# Design review: a minibinder against bacterial cytochrome c

The binder covered a surface of cytochrome c from Pseudomonadota made up of a proline-containing loop, a helix bearing aromatic and charged side chains, the polar loop after that helix, and the C-terminal tail. The binder itself had 87 residues and met this surface mainly with its helices 1 and 2. None of these designs was made or assayed, so every structure and outcome is a prediction.

Target sequence: MNARCLSLLVIAGTTLATQAADLNAGKAKSEQVCASCHNVDGNSTNPQYPVLAGQHGDYIARALHDYQTGVRTNAIMAGMAKPLTKDDIANLADWFASQQSGLNMKR

Starting binder: SLFGLNLKSGYPEKYYMKELEMAFLQAEYIAQFKQAGKLSEEQYEKIAKNAIEEAREDIRQEAAHDGISPKDYLAVVDEIEKWILSQ

Here is the predicted structure of the unmutated complex.
């Protein structure tokens, strides 16, 4: 066993902790939790619920985390966010960010 | 600059810039429903004011958590409010 093999194993372990989000898992989670208000792709058709499609993924991820911790206080979204895992949040953020917005918004 | 305001860039300020962009996009979305005849004036004002106050509260709480002043970001929300209520 040599130091290069050990270094690669350590890197692989840390890359698991920083693994890229899974778009298929994000879509599935959106179907389960988000779609009734935001639609599965985040193109909400109700002006009370924001359009998430095409929004910045790091904004979505922090917003969901802040709902979990009480920093963002909307009671409906806090309830929706509370059971989400860290992986769920990352996957949802990437899923919505990858969608095309119907609003013709600047991005 | 958003609404002509010169806001700092960088983290966490990049997050607040994205949040302000989202707040304006939501305001534009609400206005499109009114322009399409899908909201009464009373419904429009209620939905618009609720969206604006939620943005203010989120910014205040996030800024307190981050240890930064919300003042410049709240000034942008004030401009968004002026815009949406003029629609």
């Amino acid at each position: 066993m040599n130091a290069r093999c050990l270094s690669l194993l350590v890197i692989a372990g840390t890359t698991l902790a920083t693994q890229a989000a899974d778009l298929n898992a994000g879509k599935a989670k959106s179907e389960q939790v988000c779609a009734s208000c935001h639609n599965v792709d985040g193109n909400s058709t109700n002006p009370q619920y924001p359009v998430l499609a095409g929004q910045h993924g790091d904004y979505i991820a922090r917003a969901l985390h802040d709902y979990q911790t009480g920093v963002r206080t909307n009671a409906i979204m806090a309830g929706m966010a509370k059971p989400l895992t860290k992986d769920d949040i990352a996957n949802l953020a990437d899923w919505f960010a990858s969608q095309q917005s119907g609003l013709n918004m600047k991005r | 600059s958003l609404f002509g305001l010169n806001l700092k860039s960088g983290y966490p300020e990049k997050y607040y810039m994205k949040e302000l962009e989202m707040a304006f996009l939501q305001a534009e979305y609400i206005a499109q429903f009114k322009q399409a005849g899908k909201l009464s004036e009373e419904q429009y004002e209620k939905i618009a004011k609720n969206a604006i106050e939620e943005a203010r509260e989120d910014i205040r709480q996030e800024a307190a958590h981050d240890g930064i002043s919300p003042k410049d970001y709240l000034a942008v929300v004030d401009e968004i409010e002026k815009w949406i209520l003029s629609q």

Each trial edited the working design, meaning the best one up to that point, and was compared with it.

## The polar loop and the tail

Trial 1 made E54R in helix 2, where the glutamate had rested against target N74 and hydrogen-bonded to it. The edit came out behind in the prediction and was dropped. The arginine bonded to the backbone of target T73 instead, and binder Q61 also reached T73. These contacts apparently did not make up for losing N74 and reversing a charge near a loop that carries target R72.

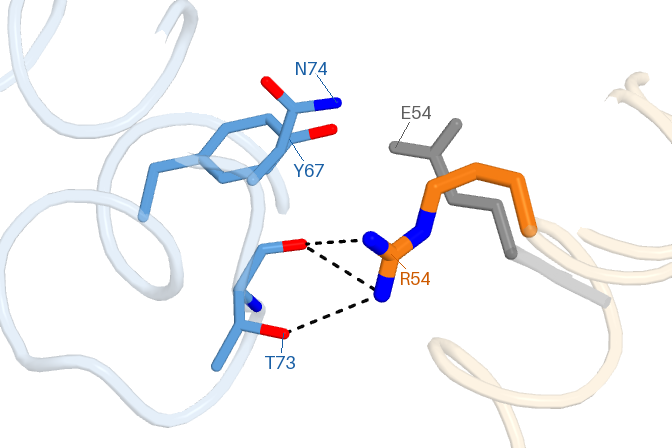
E54R beside target Y67, T73 and N74, with the old side chain in gray, the new one in orange and target residues in blue. These views use one predicted model apiece and draw its polar contacts as dashes; the discussion ignores those that don't recur across predictions.

Trial 2 made L25D in helix 1, replacing a leucine that lay against target M105. This was computed to be favorable, and D25 entered the working design. The aspartate still touched M105, while adding a hydrogen bond to target Q55 and a salt bridge to target R107. The site probably offered polar partners that a hydrocarbon side chain could not use.

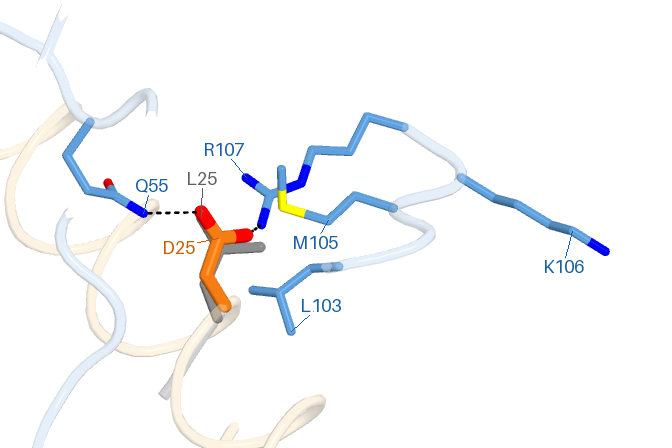
L25D with target Q55, L103, M105, K106 and R107.

## The acids around target R72

Trial 3 made E62Q in helix 2. The glutamate had formed a salt bridge with target R72, although it also sat near the like charge of target D66. The variant came out far behind in the prediction, so E62 stayed. Glutamine only grazed target R62, D66, V71 and R72. Since it has nearly the shape of glutamate, the attraction to arginine likely mattered more than any repulsion from the neighboring acid.

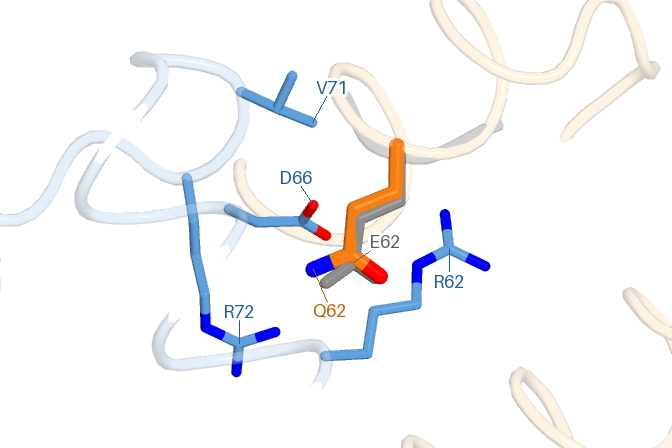
E62Q with target R62, D66, V71 and R72.

In trial 4, E19D shortened a helix 1 residue that leaned on target Y59 and paired with target R72. It was computed to be strongly unfavorable and was discarded. The aspartate kept both partners and even hydrogen-bonded to Y59, but the bonds from binder E21 to target H56 and from binder D25 to target Q55 disappeared. Reaching the same partners with a shorter side chain may have shifted the helix at its neighbors' expense.

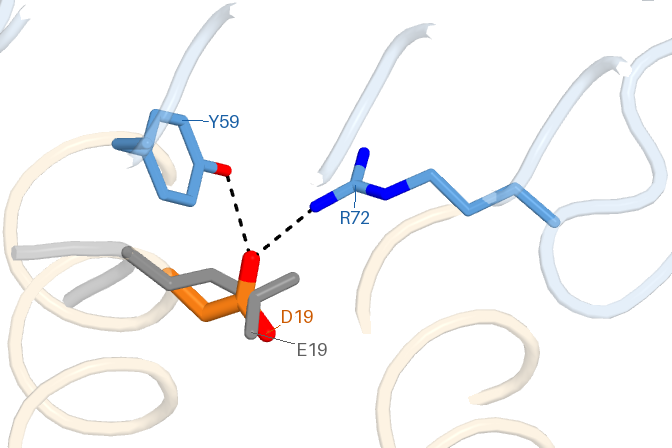
E19D with target Y59 and R72.

## The proline loop and the adjoining tail

Trial 5 made Q26D in helix 1, where glutamine had hydrogen-bonded to the backbone of target P47 and V51 and rested on target P50. In the prediction it fell far behind the working design. Only the P50 contact survived. Aspartate is shorter and cannot donate a hydrogen bond to a backbone carbonyl, which plausibly left it a poor partner for this loop.

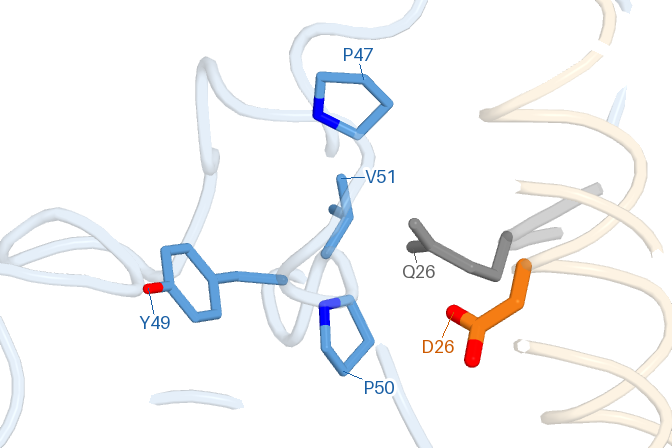
Q26D with target P47, Y49, P50 and V51.

Trial 6, D25N, neutralized the aspartate that engaged target Q55, M105 and R107. The edit was computed to be unfavorable, and D25 was retained. Asparagine held only a hydrogen bond to R107. With both leucine and asparagine behind aspartate, the negative charge seemed to matter here beyond polarity alone.

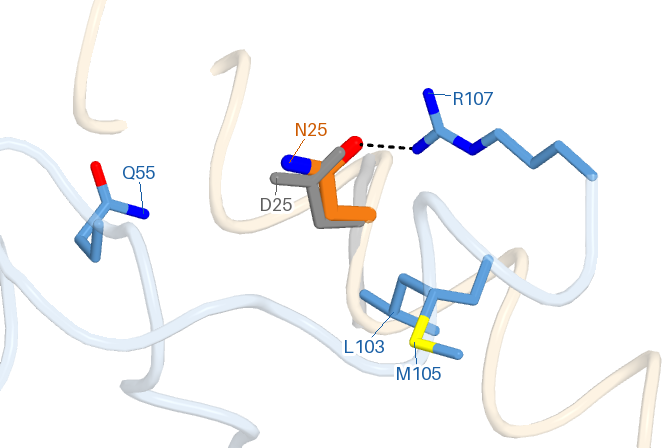
D25N with target Q55, L103, M105 and R107.

Trial 7 made I47R in helix 2, at an isoleucine nestled against target P47 and Q48. It came out behind in the prediction and was set aside. Arginine kept P47 but lost Q48, and binder Q26 lost its bond to the backbone of target V51. A compact, nonpolar side chain probably seated this loop better than a long, charged one.

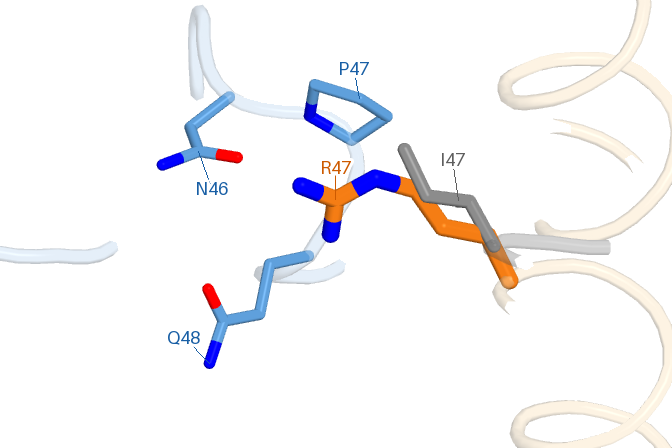
I47R with target N46, P47 and Q48.

## The rim of the interface

In trial 8, F24Q replaced a helix 1 phenylalanine that had no lasting contact with the target. The prediction was essentially level, and the working design kept F24. Glutamine found no lasting partner either, as would be expected outside the binding face. The bond from binder Q26 to target V51 lapsed here too, so its loss alone was unlikely to explain trial 7.

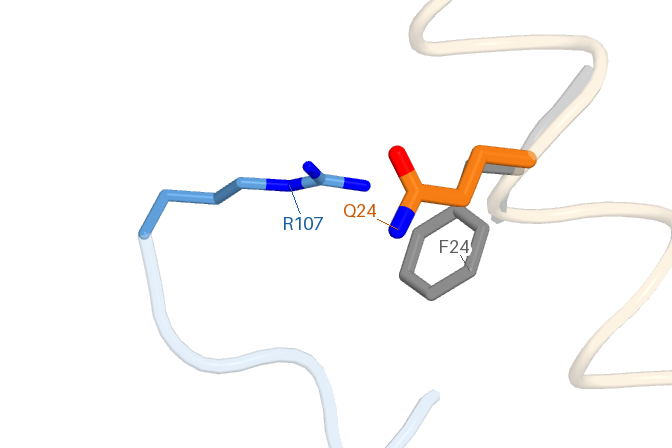
F24Q with target R107.

Trial 9 made E54H, at the glutamate that hydrogen-bonded to target N74. This was computed to be strongly unfavorable, and E54 remained. Histidine merely brushed N74. Both replacements at this position gave up that bond and the negative charge, suggesting that one or both mattered, though the contacts did not fully explain histidine's larger penalty.

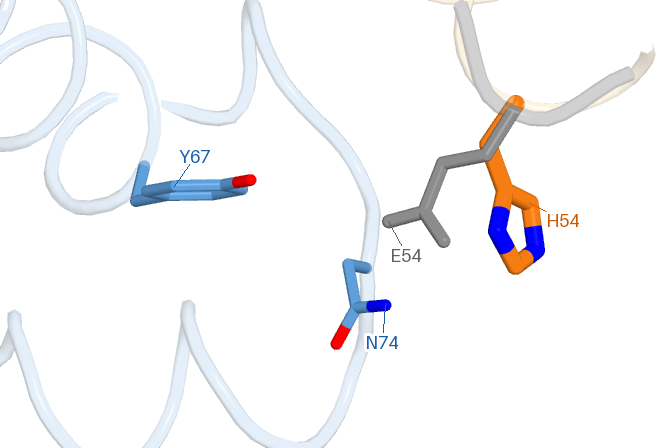
E54H with target Y67 and N74.

Trial 10, E28D, shortened a helix 1 glutamate that only skimmed target R107. The edit was computed to be about neutral and was not carried forward. Aspartate made no consistent contact, and there had probably been little to lose.

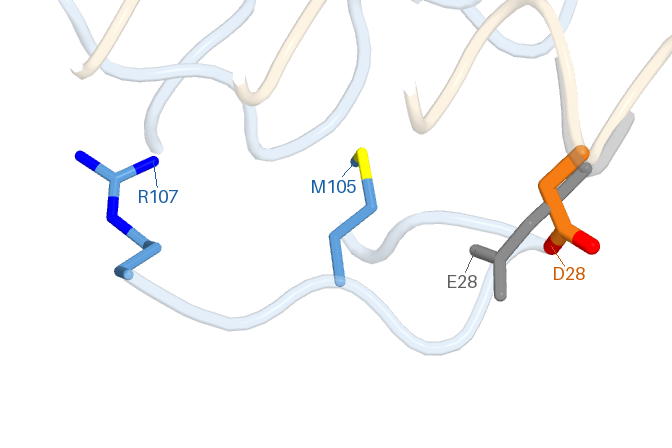
E28D with target M105 and R107.

## Helix 1 and the target's helical patch

Trial 11 combined E19F + M22V + Q26L + F33L along helix 1. Binder E19 had engaged target Y59 and R72, and M22 had lain across target P50, Q55 and Y59. Binder Q26 had bonded to the proline loop's backbone, and F33 had covered target P47. The set came out far behind in the prediction and was dropped. The variant could not be placed reliably on the target, so its contacts were unknown. Removing a charge and a hydrogen-bonding amide while shrinking nonpolar side chains may have spoiled the fit, but no single edit could be blamed.

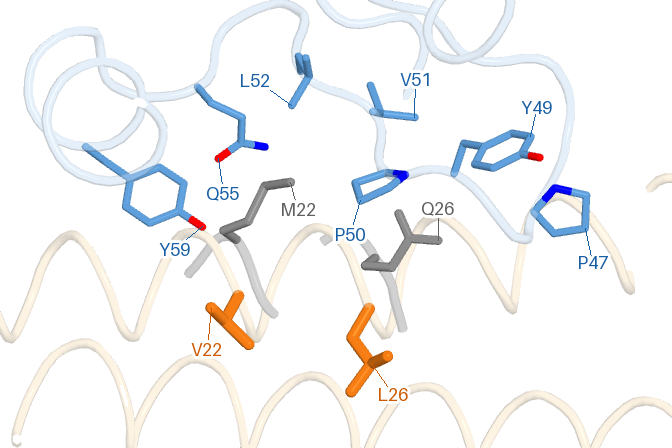
M22V + Q26L, with the variant laid onto the earlier design's pose, beside target P47, Y49, P50, V51, L52, Q55 and Y59.

Trial 12 combined Y15F + K18D + Q26R + Q32R on the same helix. Binder Y15 had rested on target Y59 and R62 and bonded to target R72, while K18 had touched target H56 and formed a salt bridge with target D58. Binder Q26 had held the proline loop, and Q32 had grazed target L103. Together the edits came out ahead in the prediction, and all four joined the working design.

Binder F15 kept the ring contacts without the hydrogen bond. D18 lay against target H56 and Y59, close to the like charge of target D58, which now paired with binder K14. R26 stayed on target P50 and bonded to the backbone of target Q48, while R32 had no regular partner. Binder E19 also gained a bond to target Y59, and binder Q61 one to the backbone of target T73. The new K14 pairing may have offset the charge reversal at position 18, but the gain could be credited only to the set.

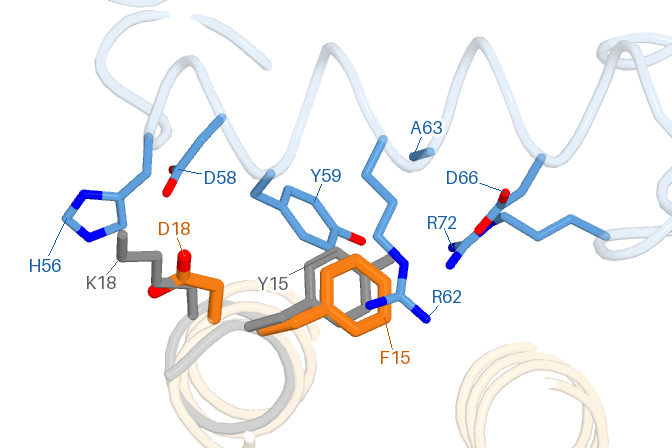
Y15F + K18D with target H56, D58, Y59, R62, A63, D66 and R72.

Trial 13 made Y16K, at a helix 1 tyrosine in only glancing contact with target R62. It was computed to be strongly unfavorable, so Y16 stayed. No dependable binding arrangement emerged. So faint a contact could not explain this, and the ring may instead have supported the binder's own structure.

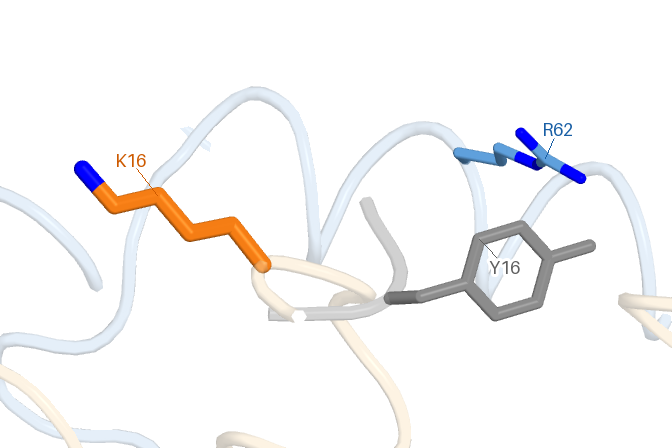
Y16K, with the variant laid onto the earlier design's pose, near target R62.

Trial 14 combined F15A + E21K + E28D + E62L. Binder F15 had sat on target Y59 and R62, E21 had bonded to target H56, and E28 had skimmed target N104. On helix 2, E62 had by now formed salt bridges with target R62 and R72. The combination came out behind in the prediction and was not kept. A15 and L62 made only faint contacts, K21 bonded to target Q55 instead, and D28 brushed target L103. Losing the E62 charge was a plausible contributor given trial 3, although the effects could not be separated.

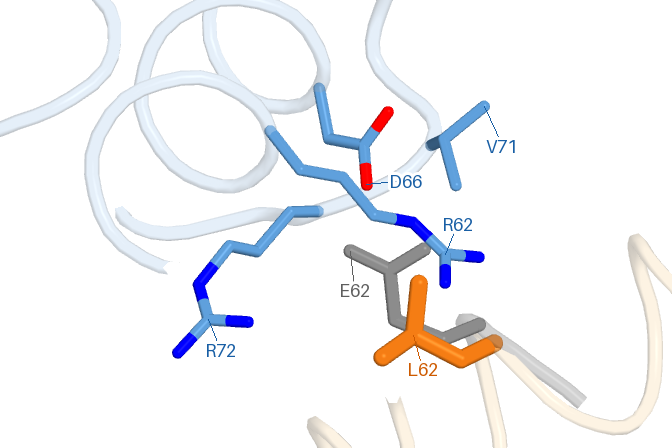
E62L with target R62, D66, V71 and R72.

## The tyrosines toward either end of helix 1

In trial 15, Y29H replaced a tyrosine that lay against target P47, V51 and L103 and bonded to the backbone of target S44. The edit was computed to be favorable and became part of the working design. Histidine preserved the packing, touched S44, and hydrogen-bonded to the backbone of target N46 and Y49. Binder F33 and L39 also gained contact with target N46 and P47, respectively. The smaller ring, whose nitrogens can donate and accept hydrogen bonds, probably let the loop settle closer.

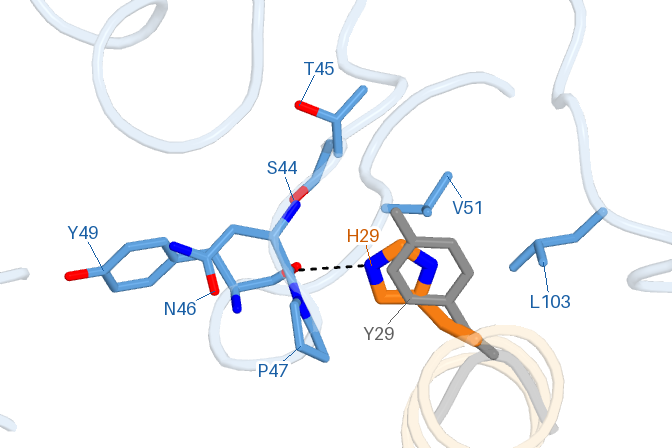
Y29H with target S44, T45, N46, P47, Y49, V51 and L103.

Trial 16 made Y16Q, at the tyrosine that lightly touched target R62. The prediction put it behind, and Y16 was retained. Glutamine had no persistent target contact, binder K14 lost its salt bridge to target D58, and binder F15 came away from target Y59 and R62. Together with Y16K, this suggested that the tyrosine helped hold this end of helix 1 in position.

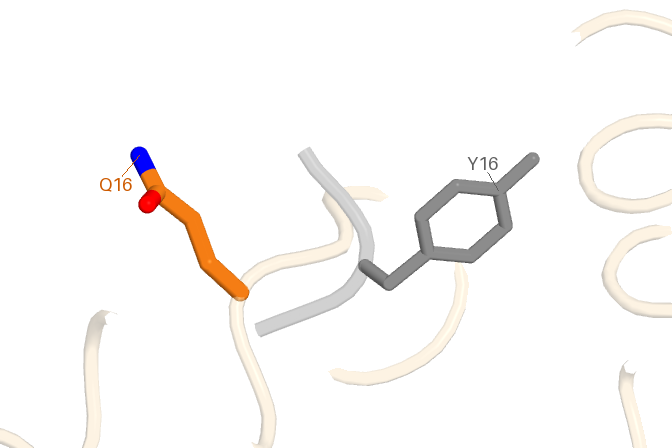
Y16Q, with the old binder laid onto the new pose and no target residue close enough to be drawn.

## The whole interface

The best design came from trial 15 and carried Y15F + K18D + L25D + Q26R + Y29H + Q32R. It came out far ahead of the starting binder in the prediction, with a confidently modelled interface.

Final binder: SLFGLNLKSGYPEKFYMDELEMAFDRAEHIARFKQAGKLSEEQYEKIAKNAIEEAREDIRQEAAHDGISPKDYLAVVDEIEKWILSQ

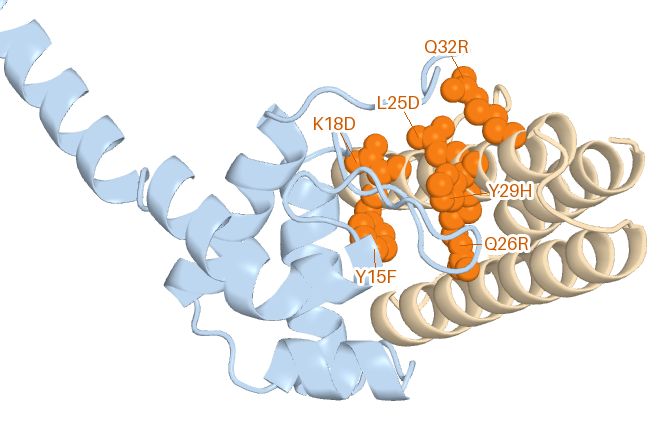
The final complex, with the target in pale blue, the binder in pale orange and the side chains that differ from the start as orange spheres.

The predictions favored acidic side chains facing the target's arginines. Glutamates at binder positions 19 and 62 paired with target R72, with length appearing to matter at 19 and charge at 62. Binder D58 and D66, never edited, added salt bridges to target R72 and R62, respectively. Aspartate was preferred at binder position 25 and glutamate at 54, although the final model retained neither the bridge to target R107 nor the bond to target N74. There, binder D25 engaged target Q55 and L103.

At the proline loop, the predictions favored histidine at binder position 29 for backbone hydrogen bonds and isoleucine at 47 for packing, with binder F33 and L39 also covering target P47. Binder F15 and M22 supplied nonpolar contact with target Y59, and tyrosine was preferred at 16 despite scarcely meeting the target. Positions 24 and 28 tolerated the single edits tried. On this computed evidence, the changes to avoid were neutralizing or reversing the acids at 25, 54 and 62, placing aspartate at 19 or 26 or arginine at 47, exchanging the ring at 16 for a flexible polar chain, and recasting the middle of helix 1 with several nonpolar replacements at once.